The starting design was a 94-residue minibinder with three helices and a long, acidic loop. Its target was a penicillinase repressor of the BlaI family, from Eubacteriales.

Target: MRLSDSEWKIADCLWKNESMTITELTHELSPDTGWSKNTIITLLKRMIDKGAVTYVQEDRAKRFCPVIDRTEAELEETTSFLDKVYKGNIGLMISNLIGSEQLTEEQLEELRKIIKEG

Starting design: GAARISELASVLSEIFRRKHRDYFLAADDDDDYAARGAGDDGDDDFDYVAYDYYDDDDDDAEARTQRFLRGFRRLLAGFSDSELIELIERRLRQ

Modelled complex:
């Protein structure tokens, strides 16, 4: 399961604060995004449908909590790419990175130094 | 070990960022929209409001890049030092 860019912004808030209400999320995100409360609600409903977020009912409001953790979500970004581009073969990915014309001489020397430290 | 993996992860991450730059520029969006609900500023609107339209093509390529690279470093940290070093040595000899 992957989050959209907008959903990542909500997830970052929830991971930072453990749980938040809609008003708290709106206050945190509105300055940078311009999102309304209704946009926050729409995104939360999508994240709940995906199984990324849950909530508990408090006296006055729902408090939303992340179901997946940040480490798991970030790792899934990388493994999704690995699966699509390198067929899940990380050895192939690393070999391709090192054999590419994208290496600078500085990077090559740095790799050699690290390897020779054994 | 852990220090050597961290150094390798730093170098490989920078190489990765340059080689696959286009992947991070192409956002995967998951757009939905529905009738807009006019909500109050209270925290109890959740069950009341349907879906709202929003623009999910916010161009945050740097954030996508950084969260990907954090996952990449974690993936590399799952290797033993000898596995990763041997793979790199073999390729560098060519």
């Amino acid at each position: 399961m992957r989050l959209s860019d907008s959903e990542w912004k909500i997830a970052d808030c929830l991971w930072k604060n453990e749980s938040m209400t809609i008003t708290e999320l709106t206050h945190e995100l509105s300055p940078d995004t311009g999102w309304s409360k209704n946009t926050i609600i729409t995104l939360l409903k999508r994240m709940i449908d995906k199984g990324a977020v849950t909530y508990v009912q408090e006296d006055r409001a729902k408090r939303f909590c992340p179901v997946i953790d940040r480490t798991e979500a970030e790792l899934e970004e990388t493994t999704s790419f690995l699966d699509k581009v390198y067929k899940g073969n990380i050895g192939l990915m690393i070999s391709n990175l090192i054999g590419s014309e994208q290496l600078t001489e500085e990077q090559l020397e740095e790799l050699r130094k690290i390897i020779k430290e054994g | 070990g852990a220090a050597r993996i961290s150094e390798l992860a730093s170098v490989l991450s920078e190489i990765f960022r340059r080689k696959h730059r286009d992947y991070f520029l192409a956002a995967d969006d998951d757009d939905d929209y529905a009738a807009r609900g006019a909500g109050d500023d209270g925290d109890d609107d959740f069950d009341y409001v349907a879906y709202d339209y929003y623009d999910d093509d916010d161009d945050d390529a740097e954030a996508r890049t950084q969260r990907f690279l954090r996952g990449f470093r974690r993936l590399l940290a799952g290797f033993s030092d000898s596995e990763l070093i041997e793979l790199i040595e073999r390729r560098l000899r060519q």

The binder's first and third helices lay against a largely hydrophobic target surface that included Leu97, Ile98, Ile114 and Ile115. Its second helix ran from the target's Asp5 and Lys9 to Thr78 and Ile90, while the loop reached the target's Lys37 to Arg46 region. All structures and binding outcomes here were computed, not measured. Each mutant was compared with the parent, the best design up to that point.

## Mutant 1

Tyr23Lys + Arg74Asn + Phe79Met + Leu92Gly in the binder was predicted to disfavor binding. In the parent, Tyr23, Phe79 and Leu92 had touched the target's Phe81, Ile90 and Ile98, respectively, and Arg74 had formed a salt bridge with its Glu74. The mutant could not be placed reliably, and any of these edits might have been responsible.

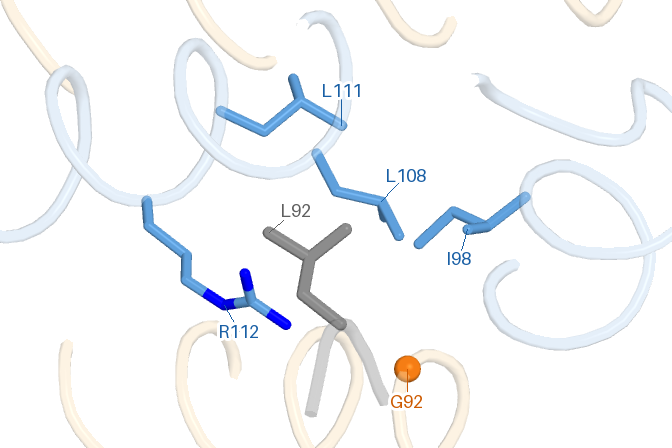
Leu92Gly near the target's Ile98, Leu108 and Leu111, with the old side chain gray, the new one orange and target residues blue. Throughout, dashed lines are the polar contacts of just the one model drawn; the discussion ignores those that don't recur across predictions.

## Mutant 2

Introducing Arg18Glu + Leu75Val + Phe79Leu + Leu87Lys gave essentially no shift in predicted binding, and the parent was kept. Binder Val75 and Leu79 both still met the target's Ile90, suggesting that smaller hydrophobic side chains sufficed there. Lys87 retained the target's Gly91 but lost Ile94, and Glu18 found no lasting partner.

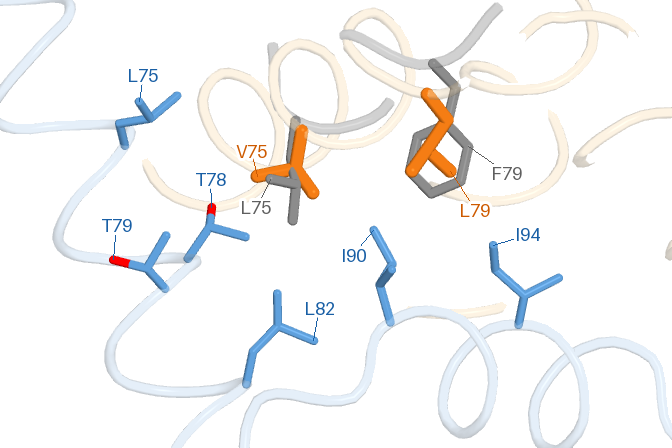
Leu75Val and Phe79Leu beside the target's Leu75, Thr78 and Ile90.

## Mutant 3

Phe16Lys + Phe72Tyr sharply lowered predicted binding, leaving no dependable model of the complex. Binder Phe16 had rested against the target's Phe81, Met93 and Leu97, and Phe72 against its Thr78 and Met93. A charge or a hydroxyl was probably costly in these largely nonpolar surroundings, although the two effects could not be separated.

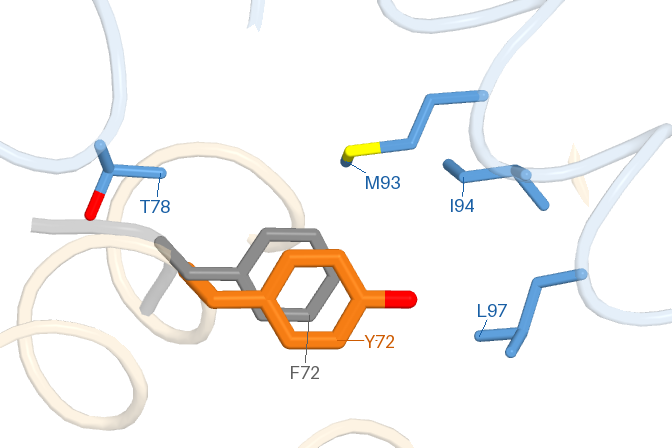
Phe72Tyr among the target's Thr78, Met93, Ile94 and Leu97.

## Mutant 4

Val11Ala + Gly42Tyr appeared in the model to impair binding, and the mutant's position was uncertain. Binder Val11 had contacted the target's Glu110 and Leu111, whereas Gly42 only grazed its Lys37. Alanine may have covered too little of the target helix, or tyrosine may have disturbed the loop.

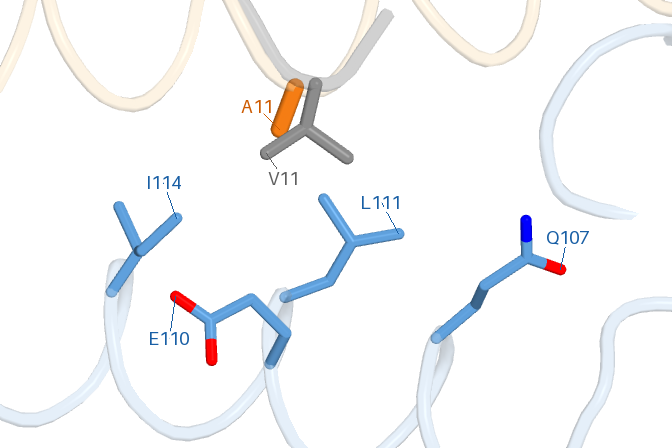
Val11Ala facing the target's Gln107, Glu110, Leu111 and Ile114.

## Mutant 5

With Glu7Arg + His20Tyr, the binder was predicted to hold the target more firmly, and this mutant became the parent. Binder Glu7 had sat near the target's like-charged Glu117. Arginine replaced that likely repulsion with a salt bridge while still touching Ile114. Tyr20 kept histidine's contacts with the target's Phe81 and Tyr86, including the hydrogen bond to Tyr86. The charge reversal offered the clearer explanation, but it was not tested alone.

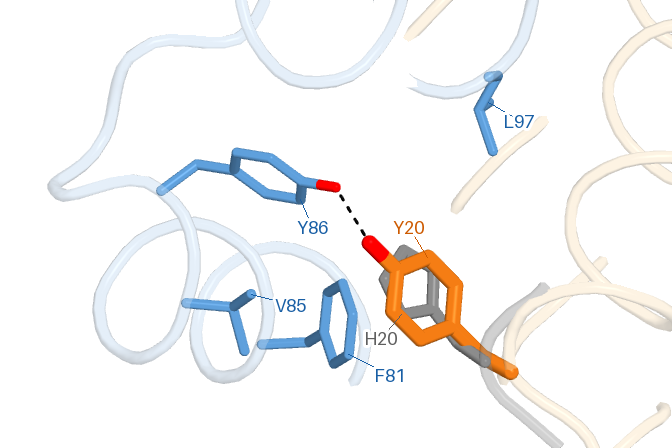
His20Tyr beside the target's Phe81, Tyr86 and Leu97.

## Mutant 6

When Ile15Val + Tyr53Phe + Leu87Ile was tried, modelled binding rose, and all three edits were carried forward. Binder Val15 stayed against the target's Leu97 and Leu103 but exchanged Gln107 for Gln102. Nearby, binder Val11, Leu12 and Arg18 gained the target's Gln107, Leu97 and Gln102, respectively, so the first helix may have settled more snugly. Ile87 kept leucine's partners, and position 53 remained without a stable contact.

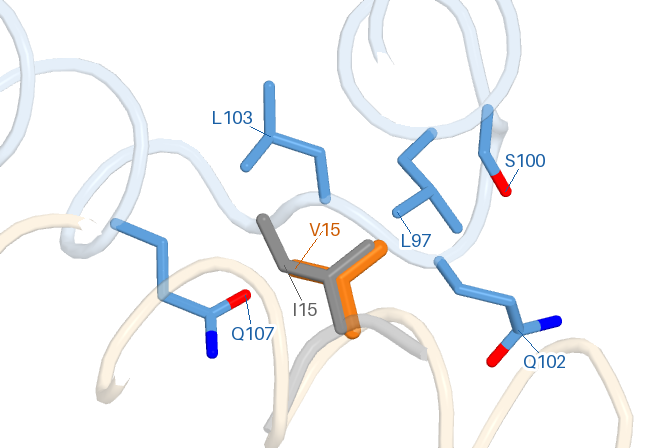
Ile15Val near the target's Leu97, Gln102, Leu103 and Gln107.

## Mutant 7

Val15Ser + Tyr20Leu + Asp60Asn + Arg67Ile strongly disfavored binding in the prediction, and no trustworthy complex emerged. The edits put a polar group against the target's Leu97 and Leu103 and removed the side chains that hydrogen-bonded to its Tyr86 and formed salt bridges with its Lys9 and Asp5. Their individual costs were unknown.

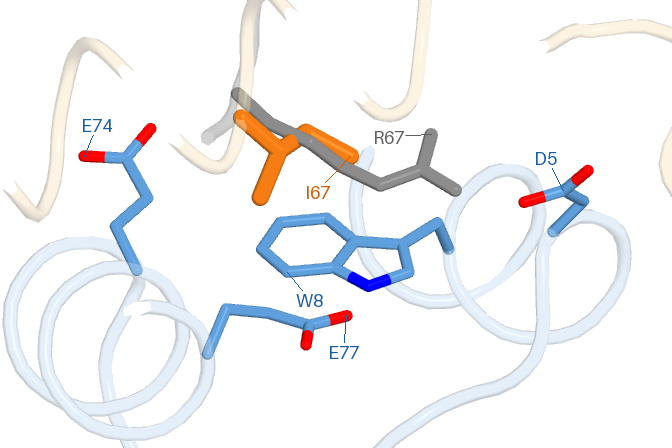
Arg67Ile near the target's Asp5, Trp8, Glu74 and Glu77.

## Mutant 8

Introducing Leu12Phe + Tyr23His + Arg36Phe + Asp60Asn brought no real change in computed binding, so the parent stood. Binder Phe12 reached beyond the target's Leu97 to Ile94, Ile98 and Leu111. His23 still met the target's Phe81, Asn60 hydrogen-bonded to its Lys9, and position 36 stayed unengaged. However, the binder shifted and its Arg74 lost the salt bridge to the target's Glu74, which may have offset the added packing.

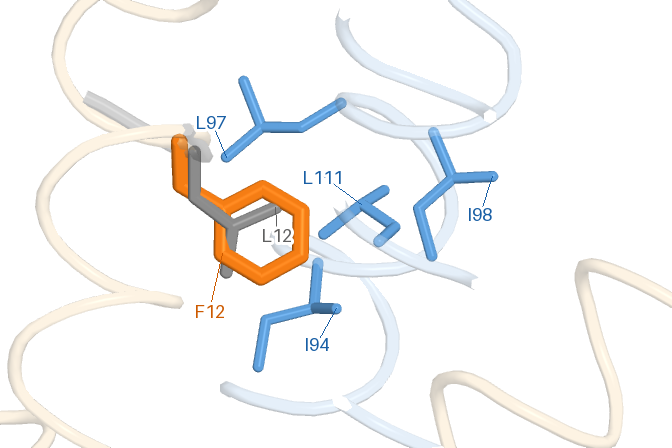
Leu12Phe among the target's Ile94, Leu97, Ile98 and Leu111.

## Mutant 9

Leu12Val + Ala35Ile lowered predicted binding. Binder Val12 still touched the target's Leu97, and position 35 had no consistent partner before or after. Small gains and losses were scattered elsewhere, so the contacts did not explain the decline.

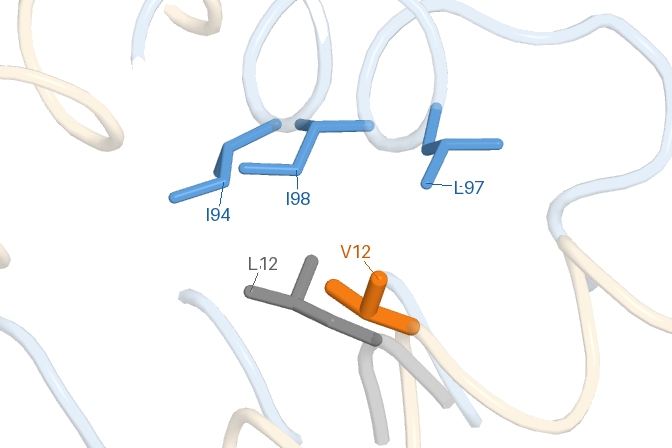
Leu12Val beside the target's Ile94, Leu97 and Ile98.

## Mutant 10

Asp32Val + Ala34Leu + Ala35Leu + Arg70Ala appeared to have little effect on modelled binding and was not retained. Of the edited loop residues, only Leu34 engaged the target, at Leu43. Binder Ala70 still touched the target's Glu74 but could not form arginine's salt bridge. Either both changes were minor or they cancelled.

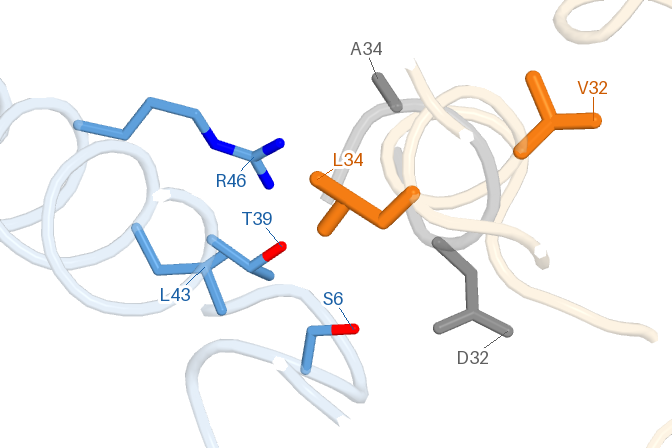
Ala34Leu and Asp32Val, with the old binder overlaid on the new pose, near the target's Ser6, Thr39, Leu43 and Arg46.

## Mutant 11

With Glu14Lys + Phe72His + Leu75Arg + Leu92Ile, the binder was expected to hold the target far less firmly, and its placement was unresolved. Binder Phe72 and Leu75 had covered a patch including the target's Leu75, Ile90 and Met93, which probably suited polar or charged replacements poorly. Glu14's hydrogen bond to the target's Gln107 was also at stake, while Leu92 had made only glancing contact.

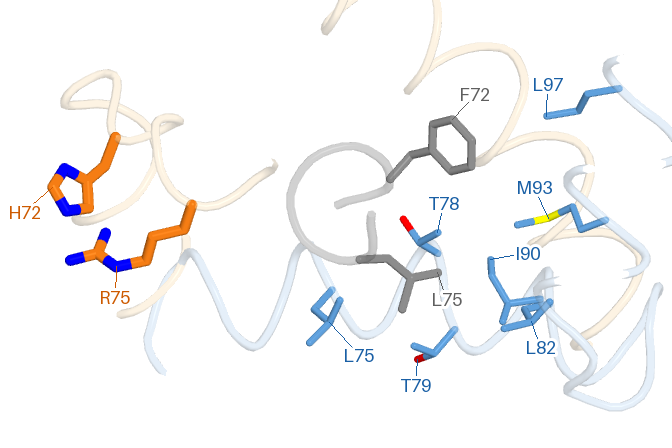
Leu75Arg and Phe72His, with the mutant overlaid on the parent's pose, near the target's Leu75, Thr78, Ile90 and Met93.

## Mutant 12

When Phe16Ala + Val49Asp + Asp60Asn + Glu89Arg was tried, predicted binding rose, making this the new parent. Binder Ala16 kept the target's Leu97 but gave up Phe81, while Tyr20 gained Met93 and Leu97, perhaps using the vacated space. Binder Asn60 exchanged a salt bridge with the target's Lys9 for a hydrogen bond and removed a negative charge beside its Asp5. Because Asp60Asn also occurred in mutants 7 and 8, it was no guarantee of improvement. Arg89 still touched the target's Ile115, and position 49 remained unengaged.

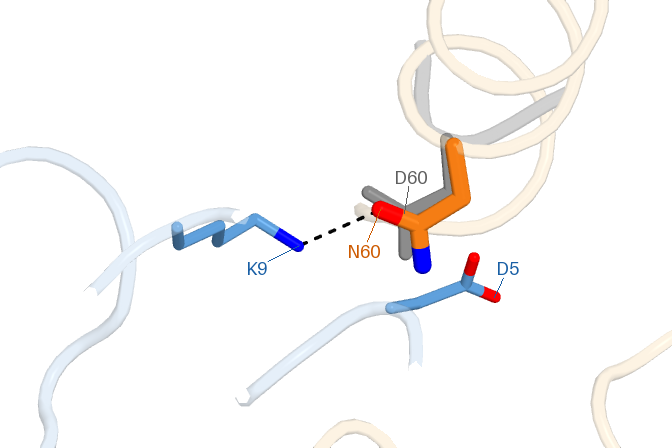
Asp60Asn beside the target's Asp5 and Lys9.

## Mutant 13

Arg7Gln + Ala16Met + Tyr20His + Asp30Glu was computed to disfavor binding. Binder Gln7 lost arginine's salt bridges to the target's Glu110 and Glu117. His20 no longer reached the target's Met93 and Leu97, although Met16 now did, and Glu30 added a salt bridge to its Lys50. These gains apparently failed to compensate, consistent with a benefit from Arg7, Tyr20 or both.

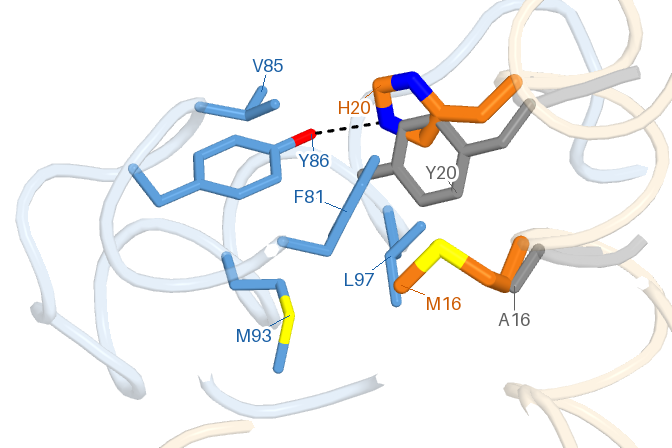
Tyr20His and Ala16Met among the target's Phe81, Tyr86, Met93 and Leu97.

## Mutant 14

Introducing Leu8Ala + Val11Arg + Asp31Glu + Gly42Pro produced a large decline in predicted binding, and the binder moved on the target. Binder Ala8 scarcely reached the target's Ile114, and Arg11 paired with its Glu110 but lost Gln107 and Leu111. Glu31 lost aspartate's hydrogen bonds to the target's Asp5 and Ser6, and Pro42 made no lasting contact. The new salt bridge seemed a poor exchange for close fit in both helix and loop.

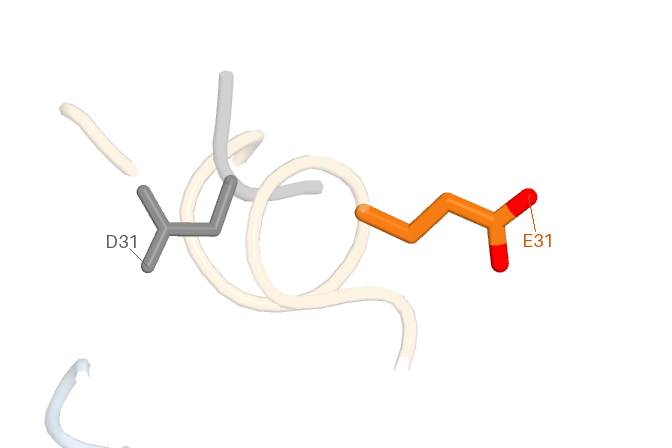
Asp31Glu, with the old binder overlaid on the new pose and no target residue near enough to be drawn.

## Mutant 15

Lys19Ser + Tyr20Ser + Phe72Thr greatly lowered expected binding, with no credible docked arrangement. All three original binder residues had touched the target's Leu97, and Tyr20 and Phe72 also met its Met93. Small polar replacements probably left this surface poorly covered.

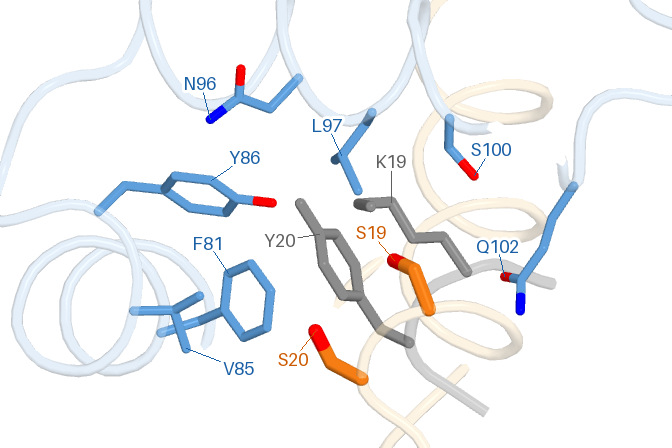
Tyr20Ser and Lys19Ser near the target's Phe81, Tyr86, Asn96, Leu97 and Ser100.

## Mutant 16

Leu8Met + Val11Asn + Tyr23Phe + Phe68His appeared to impair modelled binding severely, and the binder could not be positioned with confidence. Binder Val11 had contacted the target's Leu111, and Phe68 its Thr78, Phe81 and Met93. Making these two positions polar seemed a likelier cause than the conservative edits facing the target's Ile114 and Phe81, though none was isolated.

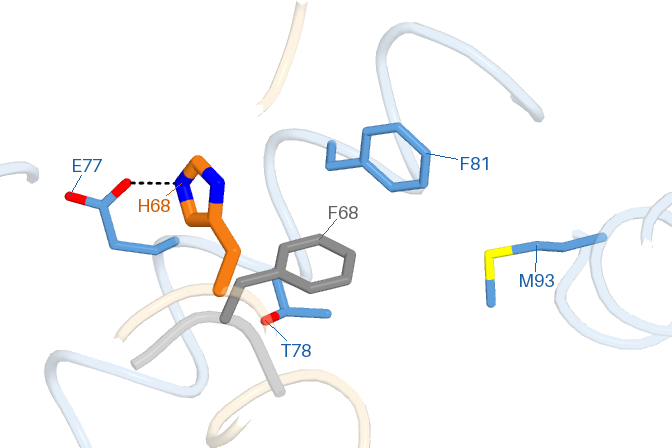
Phe68His beside the target's Glu77, Thr78, Phe81 and Met93.

## The resulting design

Mutant 12 was the best overall, combining its own edits with those of mutants 5 and 6. Its interface was modelled with confidence, and its predicted binding was far better than at the start.

Final design: GAARISRLASVLSEVARRKYRDYFLAADDDDDYAARGAGDDGDDDFDYDAYDFYDDDDDNAEARTQRFLRGFRRLLAGFSDSELIEIIRRRLRQ

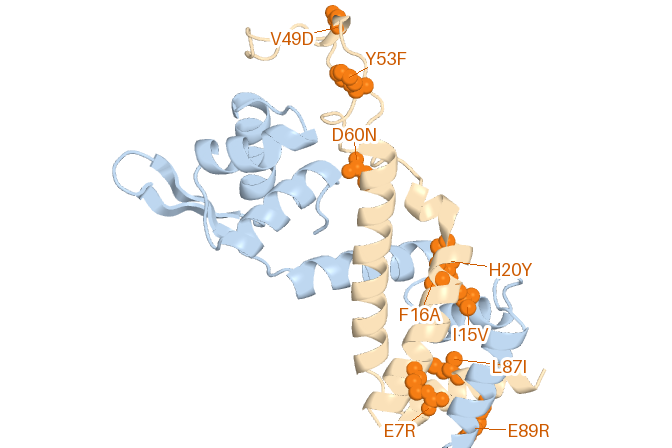
The final complex, with the target pale blue, the binder pale orange and side chains that differ from the start as orange spheres.

The predictions favored hydrophobic coverage of the target's Phe81, Ile90, Met93, Leu97 and Leu111. The binder supplied this through Val11, Leu12, Val15, Tyr20, Phe68, Phe72, Leu75 and Phe79, with Leu8 and the third helix covering the target's Ile114, Ile98 and Ile115. Bulk was not always an advantage: the best design paired a small Ala16 with an aromatic Tyr20 that hydrogen-bonded to the target's Tyr86.

Around this core, the favored design placed arginines at binder positions 7, 64, 67 and 74, facing the target's acidic Glu110, Glu117, Asp5 and Glu74. Neutral Asn60 sat by the target's Asp5 and Lys9, and the short Asp31 hydrogen-bonded near its Ser6. Although edits were always tested in groups, the predictions argued against replacing Val11 or Phe72 with smaller or more polar residues, against Lys16, His68 or Arg75 in the hydrophobic core, and against a negative charge facing the target's Glu117.